Interviewer: What is the target, and where does the binder sit?

Designer: It is holo-[acyl-carrier-protein] synthase from unclassified Pelagibacteraceae. An 87-residue minibinder lies against a mostly helical site, where hydrophobic side chains mix with charged ones. All structures and binding changes here are computed predictions, not measurements.

Interviewer: The target sequence is: MIIGHGIDLLEIKRVSDIYQKFNDTFVYKYFALDKIDKITPKILSNNFAIKEAFSKSLGLGFRAPCFPKDISVQRDKMGKPEIFPKNELNEYMKEKFGNFLIHVSLSDTKKYSIASVIIEKT

The starting binder is: NKYSGLSSKELAELQKEYDGLAEKVIKKAKKIEKKIKKLEKKGDKKSLKEVDRLENLISMFFVRLIRAAKEGDLKKMIQTLKDFLKQ

Suppose someone swaps D52E/L65G/A69Y into the binder. Is that an upgrade?

Designer: No, a large predicted downgrade. Originally, binder D52 pairs with target K69, L65 rests on target I18 and F22, and A69 touches target R14. The variant has no reliable placement. Glycine may cost both packing and helix stability, but this step cannot single out one replacement.

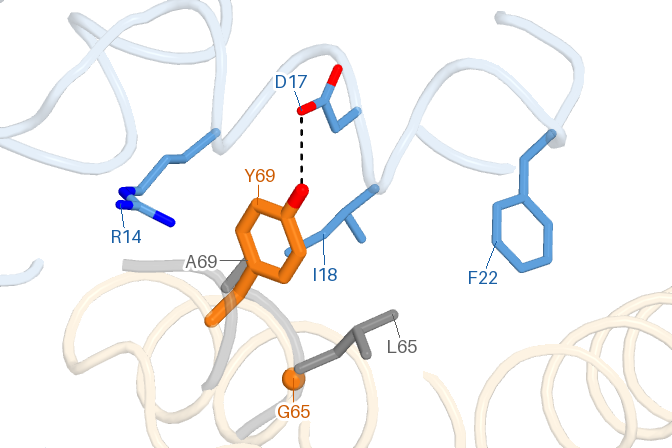
A69Y and L65G near target R14, D17, I18 and F22, with old side chains gray, new ones orange and target residues blue. These views use one predicted model apiece and draw its polar contacts as dashes; only those that persist from model to model count as bonds in the text.

Interviewer: Is D19F expected to keep, gain or lose binding?

Designer: Likely to lose a great deal. Binder D19 forms a salt bridge with target K21, which phenylalanine cannot do, and no dependable complex emerges. That charge pair may help position the first helix.

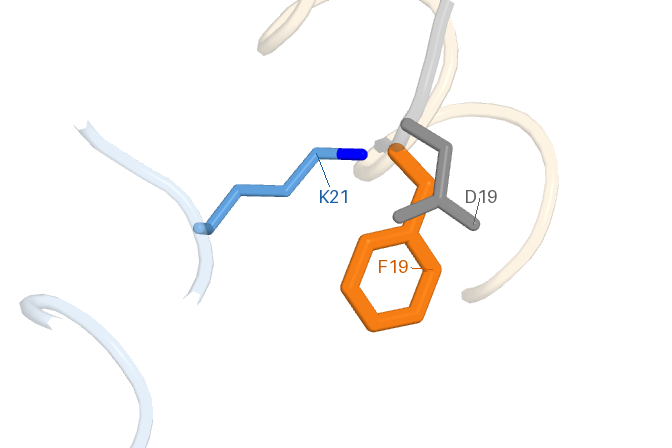
D19F beside target K21.

Interviewer: What would you expect E40K/I58L/S59G to do to binding strength?

Designer: Probably strengthen it, so this becomes the working design. Binder position 40 has no steady contact either way, and L58 still meets target F26 and Y30. Glycine gives up serine's hydrogen bond to the target Y30 backbone, while binder F61 gains target F26 and L81 gains target F22. The smaller residue may let the helices settle differently, though its effect is not isolated.

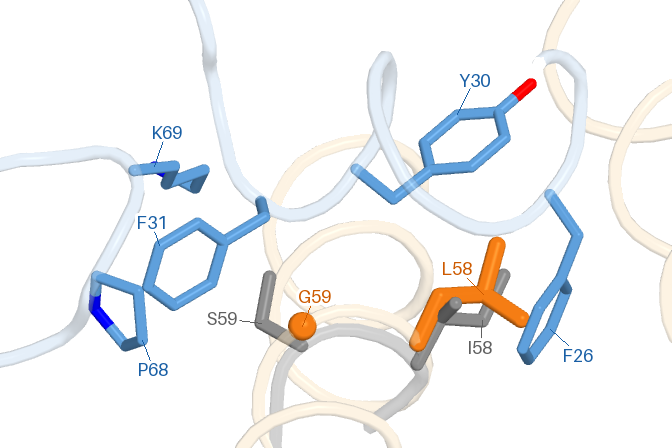
I58L and S59G with target F26, Y30, F31, P68 and K69.

Interviewer: Is I26Y/L58R/L65E likely to harm binding?

Designer: Yes, severely, by prediction. Binder R58 gains a salt bridge to target D24 but leaves target Y30, and positions 26 and 65 both lose target F22. The new charge pair apparently cannot repay the lost hydrophobic packing.

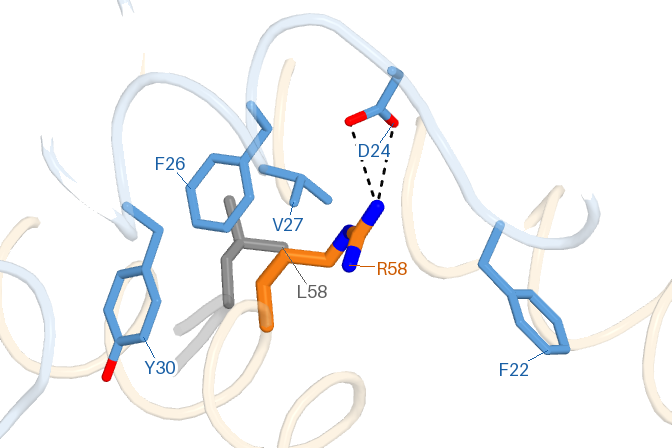
L58R among target F22, D24, F26, V27 and Y30.

Interviewer: How's binding affected by D19H/I66T/K70R?

Designer: Very negatively in the model, with no trustworthy pose. Beforehand, binder D19 and K70 pair with target K21 and D8, and I66 nestles against target V15, I18 and F48. Losing the acid or making that hydrophobic contact more polar could each hurt.

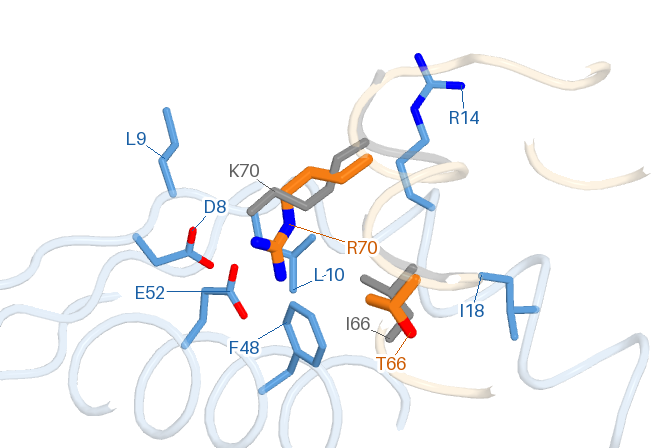
K70R and I66T laid onto the earlier pose, with target D8, L9, L10, R14, I18, F48 and E52.

Interviewer: Would swapping in E55D/F61Y/L65I be an upgrade?

Designer: No, more of a wash in the predictions, so it is not kept. Binder position 55 trades target Y30 and K69 for a salt bridge with target K29. Y61 only grazes target F26, while I65 retains target I18 and exchanges F22 for F26. Gains and losses may cancel.

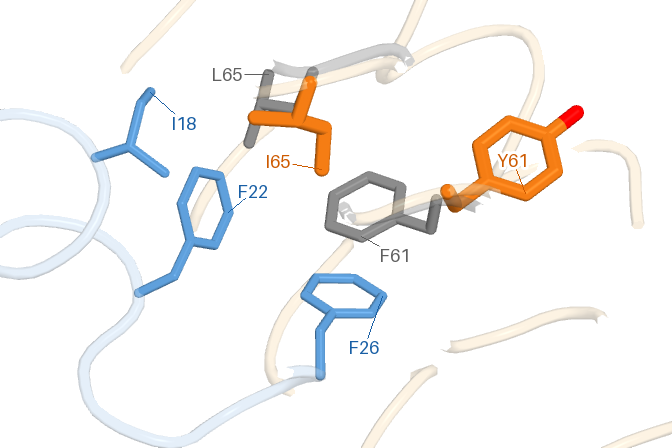
L65I and F61Y with target I18, F22 and F26.

Interviewer: Should E33L/F61D/G72D keep, gain or lose binding?

Designer: It is expected to keep it, and the working design stands. Binder position 33 adds target T25 to its contact with Y30, and D72 pairs with target R14, but position 61 nearly lets go of target F26. The ring at 61 seems dispensable in this combination.

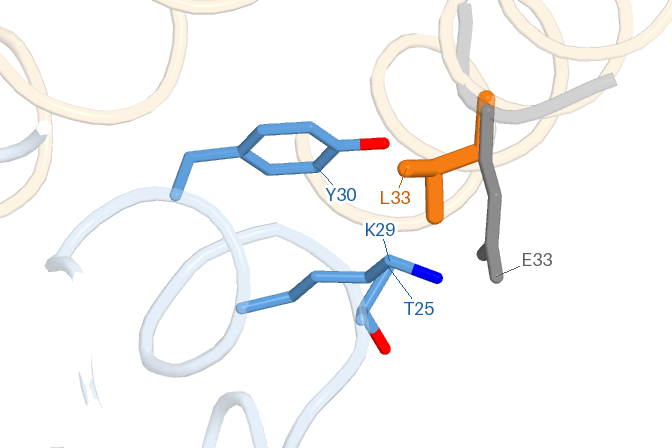
E33L near target T25, K29 and Y30.

Interviewer: What, if anything, would R67H do to binding strength?

Designer: It is predicted to strengthen it, and is carried forward. Arginine makes a salt bridge with target E52; histidine hydrogen-bonds to that residue and packs against both it and target F48. A compact polar ring may suit this border between acidic and aromatic surfaces.

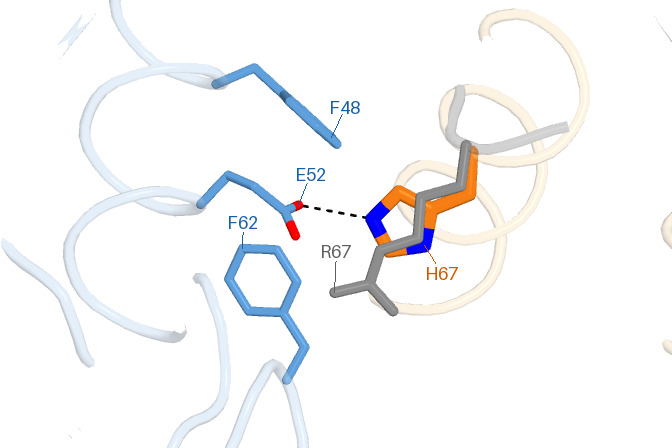
R67H with target F48, E52 and F62.

Interviewer: Is I66K likely to be harmful?

Designer: Yes, the predicted harm is large. Isoleucine fits against target V15, I18 and F48, whereas the lysine variant cannot be placed with confidence. Burying a charge in that oily patch is the probable cost.

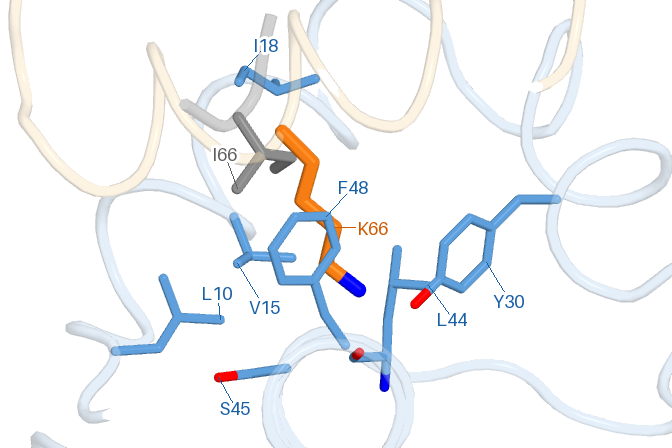
I66K laid onto the earlier pose, with target L10, V15, I18, Y30, L44, S45 and F48.

Interviewer: How's binding affected by A22F/A29W/E55Q?

Designer: Negatively, by a wide computed margin. Binder F22 keeps alanine's partners, W29 reaches target F22 and Y30 as well as F26, and Q55 adds target Y30. Yet binder V25 and L65 lose target F22, and N56 loses target K69. The extra bulk may push neighbors away.

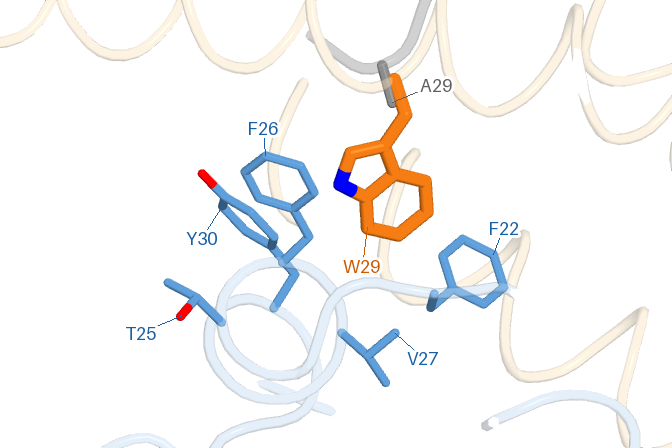
A29W among target F22, T25, F26, V27 and Y30.

Interviewer: Suppose K2R/Y18F/N56S goes in. An upgrade?

Designer: No, a predicted downgrade. Binder position 2 no longer sits by the like charge of target R14, and F18 adds target F22. However, S56 loses target F67 and hardly reaches target K69, which binder E55 also loses. Those losses may outweigh the gains.

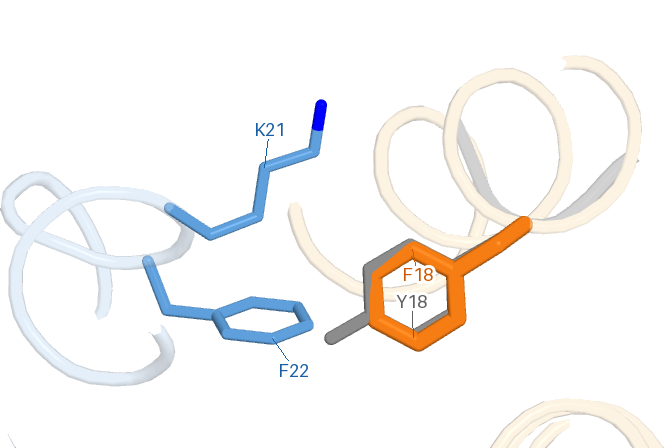
Y18F beside target K21 and F22.

Interviewer: Is E33D/F61L/A69Y expected to keep, gain or lose binding?

Designer: Likely to gain, and all three join the working design. Binder E33 only brushes the target, whereas D33 forms a salt bridge with target K29, hydrogen-bonds to target Y30 and contacts target F26. Position 61 shifts from target F22 to V27. Y69 lies against target R14, D17 and I18, hydrogen-bonding to D17. Any of these could help, and A69Y alone may not explain the first step's loss.

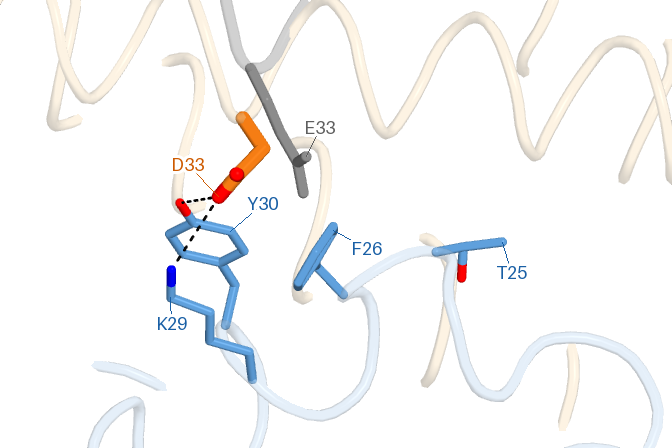
E33D with target T25, F26, K29 and Y30.

Interviewer: What would you expect from Y3D/G59A/Y69A?

Designer: Probably little change in binding, so it is not adopted. Binder position 3 has no steady partner, and A59 meets target Y30 and P68. A69 gives up target D17 and I18, while binder K70 regains its salt bridge to target D8. Such contacts may compensate for the tyrosine.

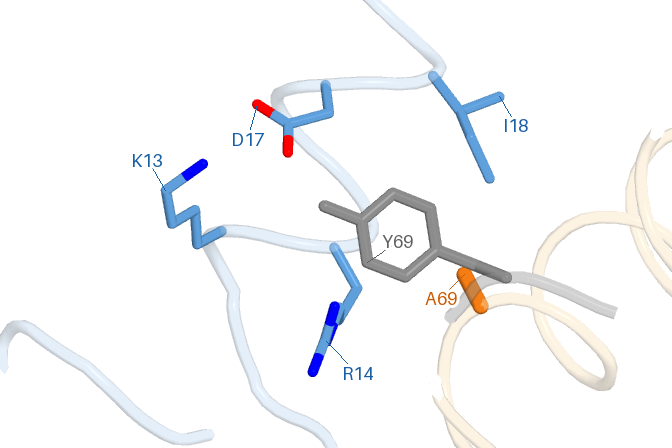
Y69A near target K13, R14, D17 and I18.

Interviewer: Is F62R likely to harm binding?

Designer: Yes, greatly, in the model. Binder F62 sits among target I18, V27, F31, L44 and F48. With arginine the pose changes, and that residue meets target I2 and E120 instead. The hydrophobic pocket presumably cannot accommodate a charge.

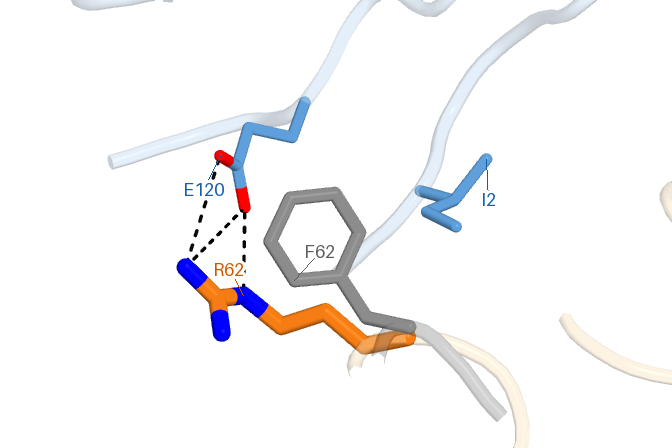
F62R with target I2 and E120, the old binder laid onto the new pose.

Interviewer: How's binding affected by A22M/N56M/F62T?

Designer: Very negatively, by prediction. Binder M22 adds target K21, M56 loses target K69, and T62 has no lasting contact. Binder D19 also loses its salt bridge. Threonine is probably too small and polar for the pocket, though the other replacements may contribute.

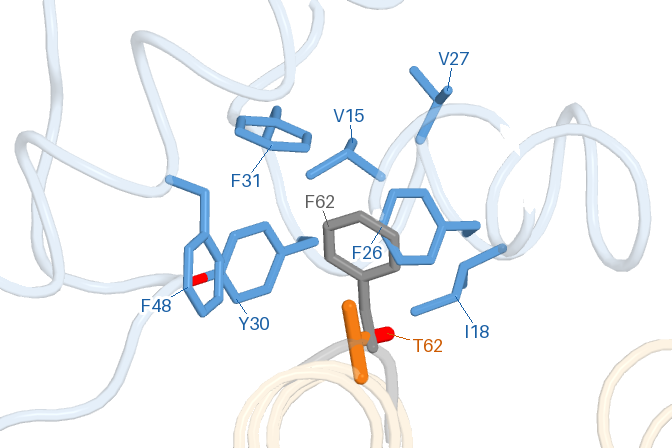
F62T among target V15, I18, F26, V27, Y30, F31 and F48.

Interviewer: Would swapping in K24L/F62T/Y69A be an upgrade?

Designer: No, a modelled downgrade. Binder position 24 has no steady contact before or after. The pose changes, taking T62 to target I2 and E120, and the A69 backbone to target S105. This again suggests that the binder's phenylalanine anchors the original placement.

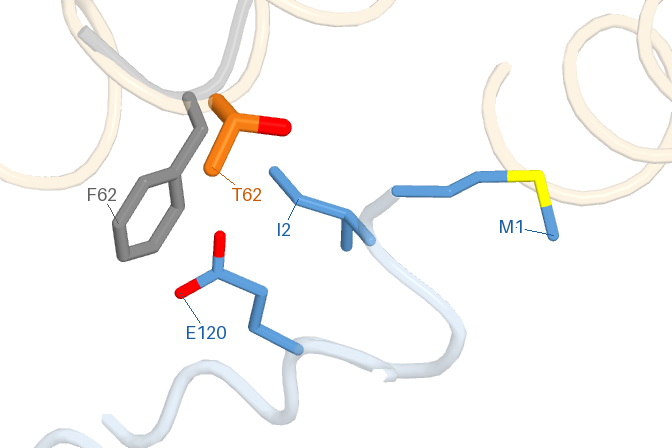
F62T with target M1, I2 and E120, the old binder laid onto the new pose.

Interviewer: Which design comes out best overall?

Designer: The one carrying E40K/I58L/S59G, R67H and E33D/F61L/A69Y. It is predicted to bind far better than the start, with a confidently modelled interface.

Its sequence is: NKYSGLSSKELAELQKEYDGLAEKVIKKAKKIDKKIKKLKKKGDKKSLKEVDRLENLLGMLFVRLIHAYKEGDLKKMIQTLKDFLKQ

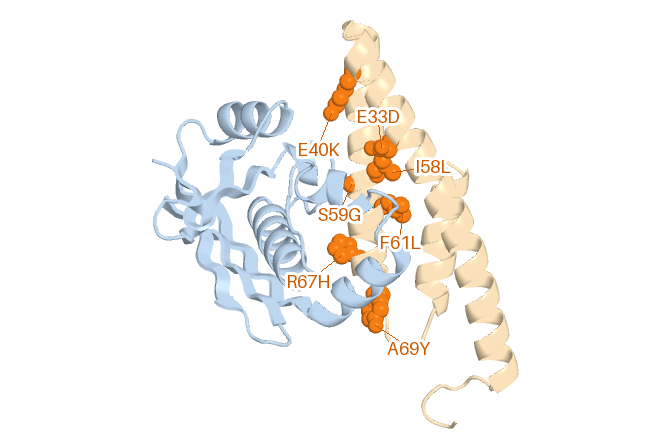
The whole final complex, with the target pale blue, the binder pale orange and side chains that differ from the start as orange spheres.

Interviewer: What does this target want from a binder?

Designer: The predictions favor a hydrophobic center: binder F62 in the pocket around target F31 and F48, I66 against target V15 and I18, and aliphatic side chains at 58 and 65. Around it they favor matched polar groups, namely binder D19 facing target K21 and H67 facing target E52. Binder D33, by target K29 and Y30, and a small residue at 59 also fit, though their support comes only from combined replacements. Positions 61 and 69 appear more tolerant.

They argue against a positive charge or a small polar residue at binder 62 or 66, and against losing the acid at 19. Combinations that put charges at 58 and 65, or bulky rings at 22 and 29, are also best avoided.